# A nanobody on the helices and strands of a NIPSNAP domain

The surface this nanobody covers is a helical face, together with the neighbouring strands, of a NIPSNAP domain-containing protein from an unclassified Treponema. All structures and binding effects here are computed estimates that only experiments could confirm.

Target sequence: MVYLIRNVRVTGDWEKMESAAGDFVKHWAKQPQARSVEAWGNIAGPQDAYRFVAKFDSLADEEKFSLGLMEDKGYWEVMTRFIEVFSLEDDELVRTMD

Starting nanobody: QVKLEESGGGLVQAGRSLRLSCAASEHLGNFALMGWFRQAPGKERESVAVISVLTDRTSYADSVKGRFTISRDNAKKTLYLQMNSLKPEDTAVYYCAALGKNPEYGLSWGQGTQVTVSS

Folding the sequences together gives this model.
Amino acid sequence: MVYLIRNVRVTGDWEKMESAAGDFVKHWAKQPQARSVEAWGNIAGPQDAYRFVAKFDSLADEEKFSLGLMEDKGYWEVMTRFIEVFSLEDDELVRTMD
Amino acid sequence: QVKLEESGGGLVQAGRSLRLSCAASEHLGNFALMGWFRQAPGKERESVAVISVLTDRTSYADSVKGRFTISRDNAKKTLYLQMNSLKPEDTAVYYCAALGKNPEYGLSWGQGTQVTVSS
């Protein structure tokens, strides 16, 4: 399995965090190639750290997913609203080892 | 405040090439997305090419695929648009845009550079 992970911190308005996270997940989920799209919060560890995680069968599916997002006319608007609440730390592209 | 300055526009014959440059006042690693947009007279501004700074993935409008290439040079803090096989339909003001990674670096636009393609 392949995962695309966007690591973020809440640096904006916490009141808007759930709405912004929901809108972001919905935007990623519009692309058909991901098996799942989720937002993860910490039970323990830094309470302002979140991860947006998309799961794929293959790297090729992830590539199509990412290109489809960038071609969506609403992409810049969604990202503009997203960064009002979240600071982007990094993106990770990972695979299962076993 | 992020400043973006476009250059490289001008008048060019159809079939020829131009390279646009966009100099940023900040290190490009501070951005999540960078891109080129264009607006022809009487039309809405449209996306031409986008690069994710996070992943280096690129995307193009259908009308420019195979002819235009977006790239960046981190050392020079510069975004490029290589425009090959230019057509009269490519005539527009071209804008550089950058979206930051956080609220401090929001959405920034350049002032635009005119590209005119004559037949």

Residues are numbered sequentially along each chain, not by an antibody scheme. Every replacement is in the binder, and each variant is built on and compared with the best design so far.

## CDR1 and its neighbouring loops

Binder L33 rests on target Y75, W76 and M79, while binder G100 grazes target I83. Can L33V+G100W be regarded as beneficial for binding?

Result: No, it is predicted to be highly detrimental, and no reliable complex emerges. Valine may underfill the hydrophobic patch, or tryptophan may crowd the interface.

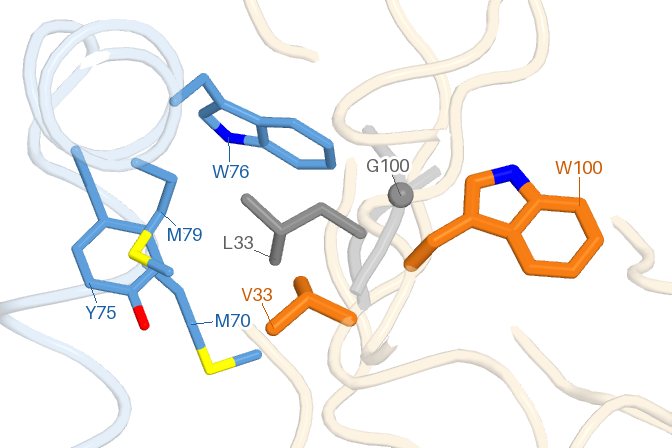
L33V+G100W near target M70, Y75, W76 and M79, with old side chains gray, new ones orange and target residues blue. In every panel, a dashed line is a polar contact in that particular model; some don't hold up in repeat predictions, and the text doesn't count them.

Binder Y105 only brushes target I83. Is L33A+Y105P, which also alters the leucine on that patch, predicted to strengthen or weaken binding?

Result: Predicted to weaken it greatly, again without a dependable pose. Alanine removes most of a greasy side chain, and proline may distort CDR3.

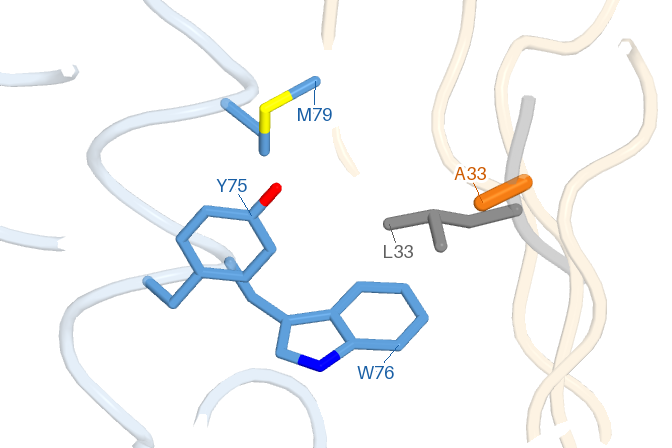
L33A beside target Y75, W76 and M79.

Binder M34 has little contact with target W76, and binder S52 lies against target M70. If you tried M34L+S52E, what would you anticipate?

Result: A predicted improvement, and both replacements are kept. E52 still meets M70 and adds a salt bridge to target R6 and a hydrogen bond to target Y75. L34 remains marginal, so the glutamate is the likelier contributor, though neither is tested alone.

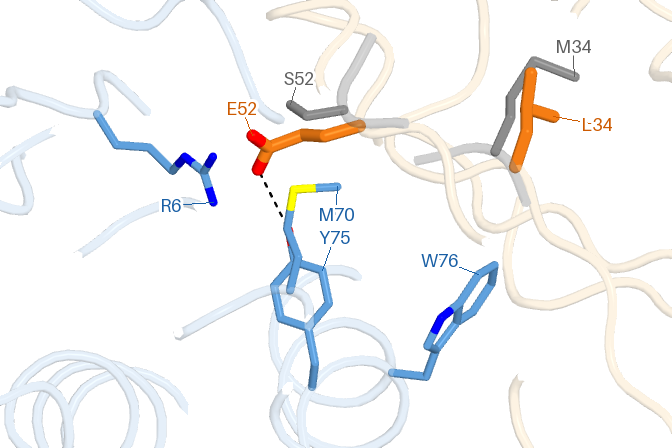
M34L+S52E with target R6, M70, Y75 and W76.

## The strands and the end of the helix

Binder P103, in CDR3, now touches target G12 and E84. Would P103S be expected to raise or lower binding?

Result: Raise it, most likely, so S103 joins the best design so far. Its backbone forms a hydrogen bond with that of target I83. Serine has the amide hydrogen that proline lacks and allows more flexibility, which may explain the gain.

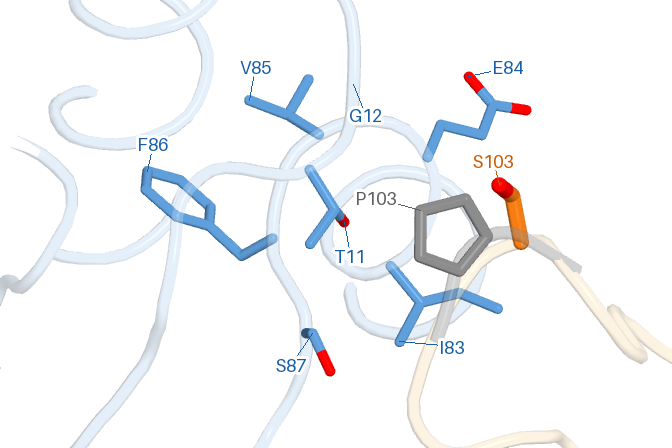
P103S near target G12, I83, E84 and S87.

Binder A32 skims target L88, and binder A97 sits against target W76. Is A32D+A97D likely to be beneficial?

Result: No, it is modelled as severely detrimental. D32 gains a salt bridge with target R6, but binder E52 loses its bond to target Y75. D97 presses a charge against the tryptophan, and shedding water there probably costs more than the new bridge repays.

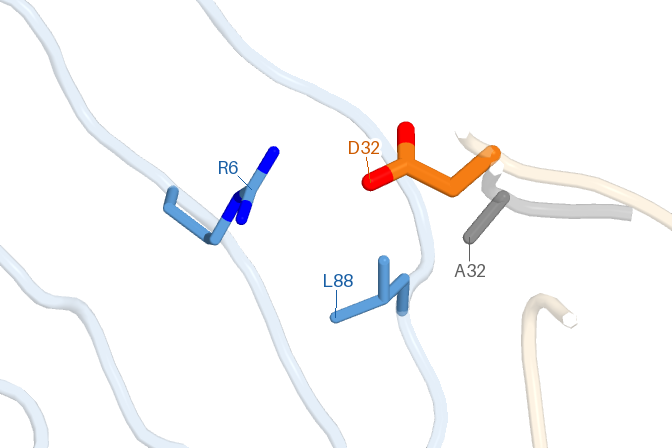
A32D beside target R6 and L88.

Binder L54 lies across target L88, D90 and D91, and binder G100 is just within reach of target I83. Should L54R+G100T strengthen or weaken binding?

Result: It is predicted to weaken it. R54 pairs with D90 and bonds to the backbone of target E89, but leaves L88 and D91. T100 stays marginal, and binder N102 loses its hydrogen bond to target S87. An exposed salt bridge may not make up for the looser fit along the strand.

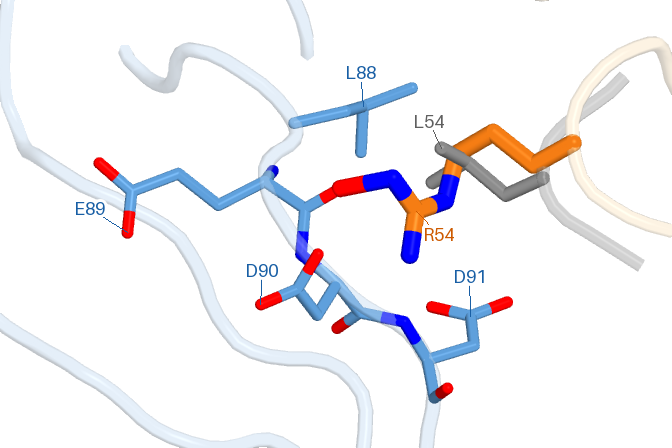
L54R along target L88, E89, D90 and D91.

Binder K101 leans on target L88 and shares a backbone hydrogen bond with it, while binder L33 covers target Y75, W76 and M79. What would you anticipate from L33Y+K101R?

Result: A computed decline. Y33 bonds to target R6 and reaches M70 but leaves M79, and binder E52 loses its bond to Y75. R101 keeps only the backbone bond. Leucine may simply fit position 33 better than smaller or larger residues, although it is never replaced alone.

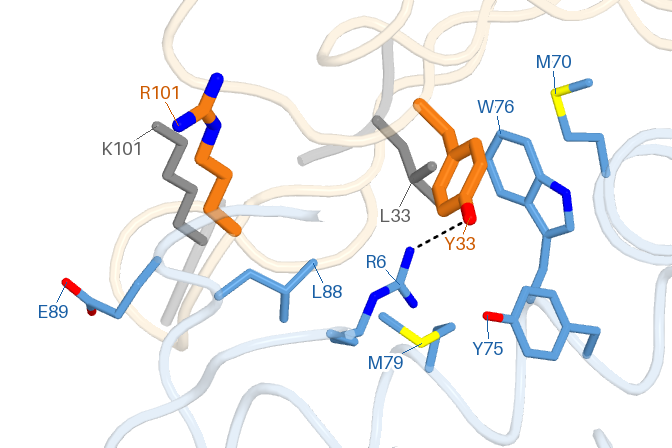
L33Y+K101R with target R6, M70, Y75, W76, M79 and L88.

## The helical face

Binder A97 touches target W76, and binder L99 spans target W76, M79, T80 and I83. Would A97V+L99H be expected to raise or lower binding?

Result: Lower it, most likely. Both positions keep their partners, and H99 adds hydrogen bonds to T80, so the contacts offer no clear explanation. A polar ring may suit this largely greasy patch poorly, or valine may be too bulky.

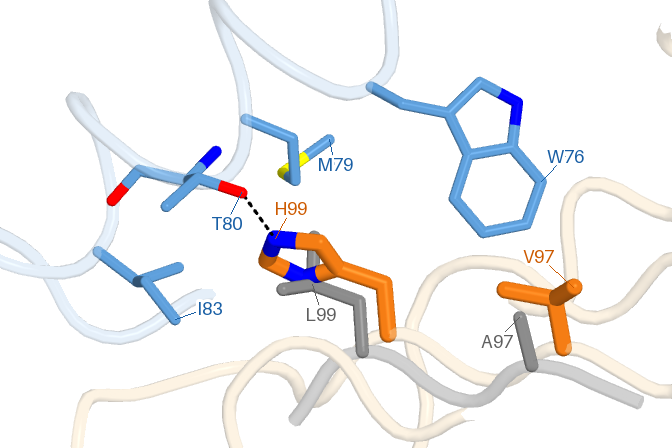
A97V+L99H against target W76, M79, T80 and I83.

Binder S59 contacts target M70. Can S59K+L99I, which also changes the leucine spanning that helix, be regarded as beneficial?

Result: No, it is predicted to be detrimental. K59 reaches target L67 and forms a salt bridge with E71, but I99 loses target T80, and binder E52 loses its hold on M70 and Y75. Isoleucine branches nearer the backbone and may fit less well.

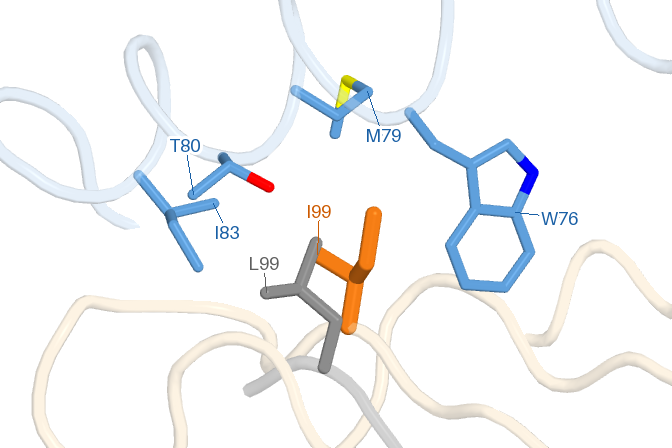
L99I against target W76, M79, T80 and I83.

Is S59Y alone, at that same contact with target M70, predicted to strengthen or weaken binding?

Result: Neither; predicted binding stays about the same, and the replacement is not kept. Y59 covers target S66, L67 and M70, but binder L33 slips off M79 and binder E52 loses its bond to Y75. Gains and losses appear to cancel.

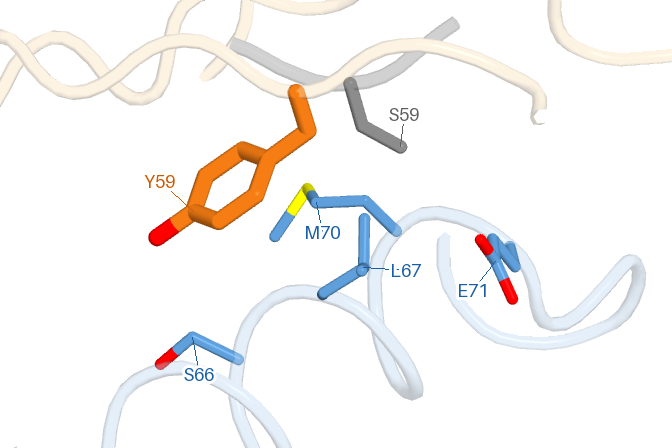
S59Y near target S66, L67, M70 and E71.

Binder L107 nestles against target W76. If you tried L107V, what would you anticipate?

Result: A predicted decline. The shorter valine touches target T80 and no longer reaches W76. As this is the only replacement, it suggests that covering the tryptophan matters.

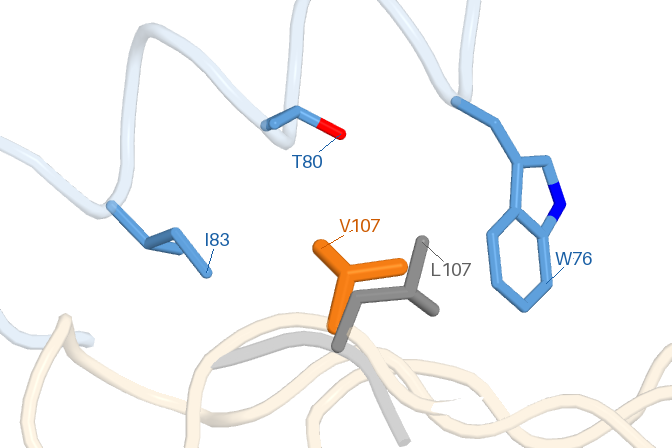
L107V near target W76, T80 and I83.

## CDR2 and the loops on either side

Binder G35 scarcely meets target W76. Binder R57 forms a salt bridge with target E62, bonds to S66 and rests on M70. Would G35L+R57H be expected to raise or lower binding?

Result: Lower it sharply, with no trustworthy complex predicted. Histidine lacks arginine's reach and dependable charge, and leucine may not fit where glycine was. Either could be responsible.

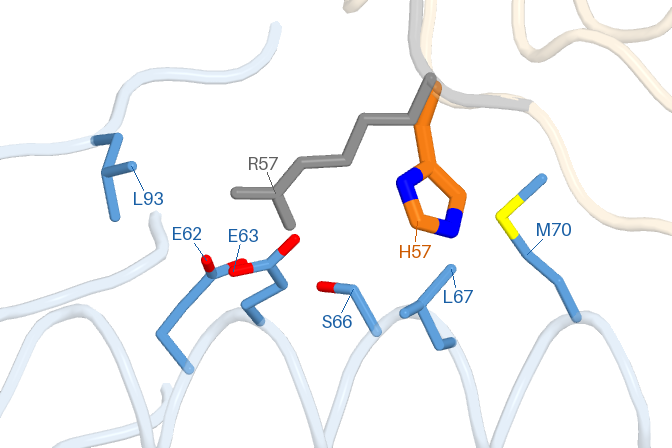
R57H, laid onto the earlier design's pose, near target E62, S66 and M70.

Binder V50 touches target M70 and W76, and binder S59 also touches M70. Can V50Y+S59Y be regarded as beneficial?

Result: Yes, it is predicted to be beneficial, and both replacements are carried forward. Y50 fits against target M70, Y75 and W76 and bonds to the M70 backbone. Y59 lies on M70 and E71, although binder K65 loses its salt bridge to E71. Since S59Y alone changes little, the gain probably comes from Y50, by itself or in concert with Y59.

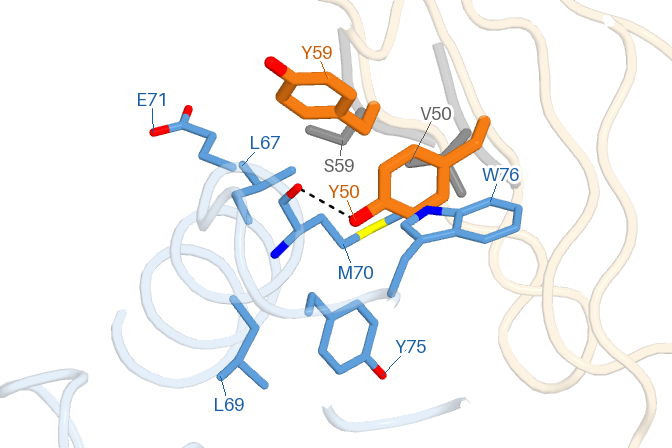
V50Y+S59Y with target M70, E71, Y75 and W76.

With binder Y50 on target M70, Y75 and W76, and binder L99 on W76, M79, T80 and I83, should Y50V+L99P strengthen or weaken binding?

Result: It is predicted to weaken it drastically, leaving no credible pose. Both sites lose bulk beside W76, and proline may also bend CDR3.

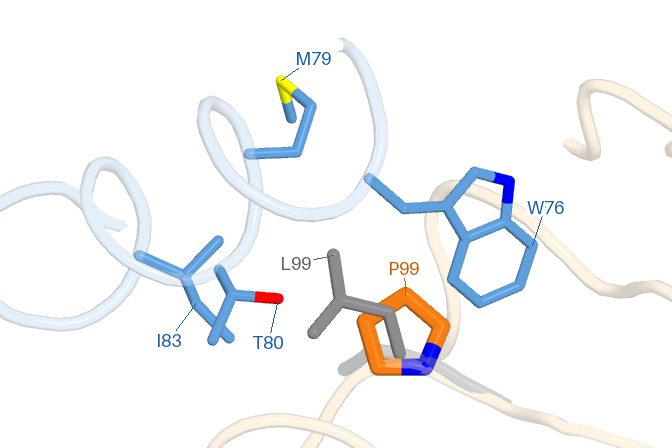
L99P, laid onto the earlier design's pose, near target W76, M79, T80 and I83.

Binder Y59 rests on target M70 and E71, and binder G100 hardly touches target I83. What would you anticipate from Y59I+G100E?

Result: A modelled decline. I59 keeps both partners and E100 stays marginal, but binder L99 leaves target W76 and binder N102 loses its bond to S87. That bond also disappears with threonine at 100, hinting that glycine helps shape the loop.

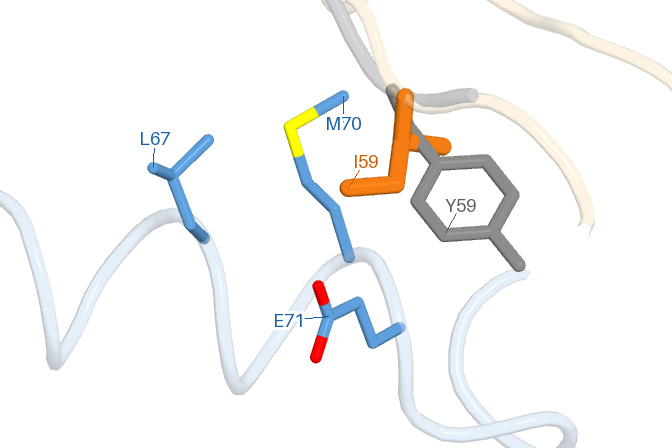
Y59I near target L67, M70 and E71.

Binder N102 hydrogen-bonds to target S87, and binder Y50 bridges target M70, Y75 and W76. Would Y50V+N102D be expected to raise or lower binding?

Result: Lower it, most likely. V50 touches only W76, and D102 stays against S87 without the hydrogen bond. Both losses may contribute.

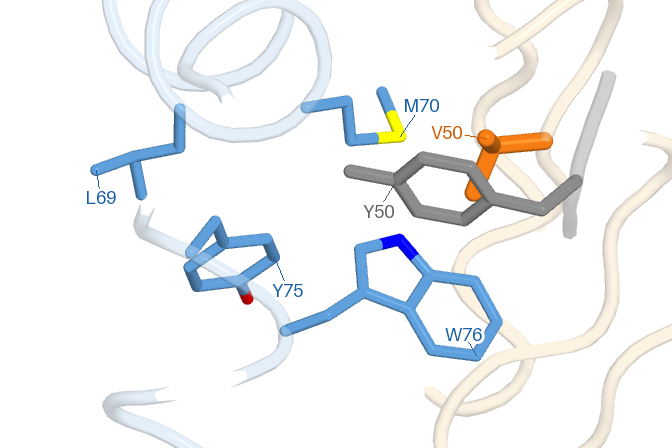
Y50V near target M70, Y75 and W76.

Binder K101 holds target L88 by packing and a backbone bond. Can Y50V+K101S, which also alters the tyrosine on target M70, be regarded as beneficial?

Result: No, it is predicted to be detrimental. S101 preserves both interactions with L88, but V50 again reaches only W76, and binder N102 loses its bond to S87. Every variant that restores valine here does worse, consistent with the tyrosine mattering.

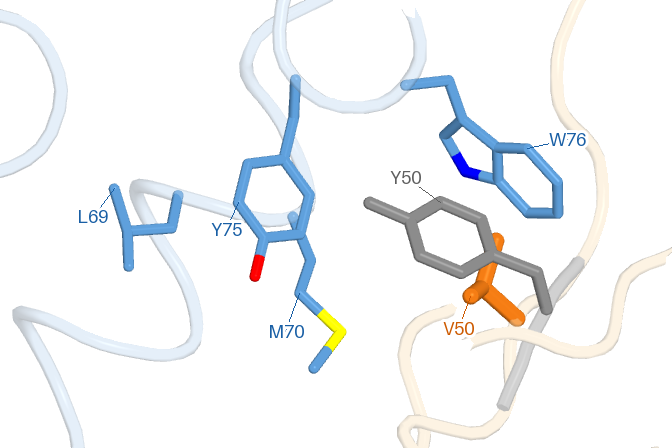
Y50V with target L69, M70, Y75 and W76.

## The whole interface

The best design overall carries M34L+V50Y+S52E+S59Y+P103S. It is predicted to bind far better than the starting nanobody, with a confidently modelled interface.

Final sequence: QVKLEESGGGLVQAGRSLRLSCAASEHLGNFALLGWFRQAPGKERESVAYIEVLTDRTYYADSVKGRFTISRDNAKKTLYLQMNSLKPEDTAVYYCAALGKNSEYGLSWGQGTQVTVSS

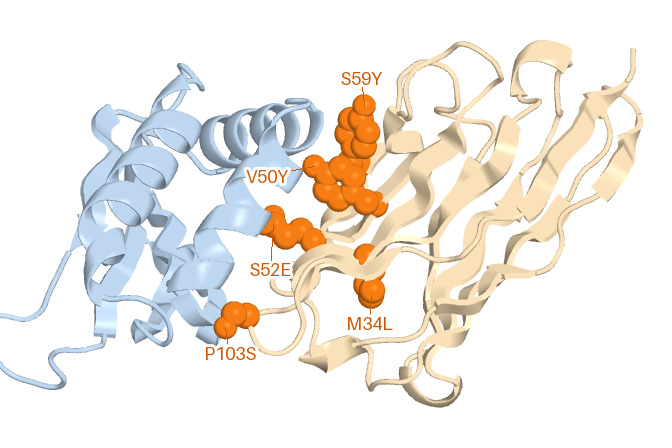
The final complex, with the target pale blue, the binder pale orange and side chains that differ from the start as orange spheres.

The predictions favor close hydrophobic cover of target M70, Y75, W76 and M79. In the binder, that means leucines at 33, 99 and 107, F37, a small residue at 97, and a tyrosine at 50 that also bonds to the target backbone. Position 59 seems more tolerant.

Around this core, they favor binder E52 facing target R6 and Y75, R57 facing target E62 and S66, and L54 lying along the strand. CDR3 appears to do best with glycine at 100, asparagine at 102 and backbone hydrogen bonds from positions 101 and 103 to target L88 and I83.

The models argue against shortening the core leucines, placing charge against target W76, putting proline in place of binder L99, or giving up packing for a new salt bridge. Most of these cautions come from paired replacements, so the role of each single residue remains an inference.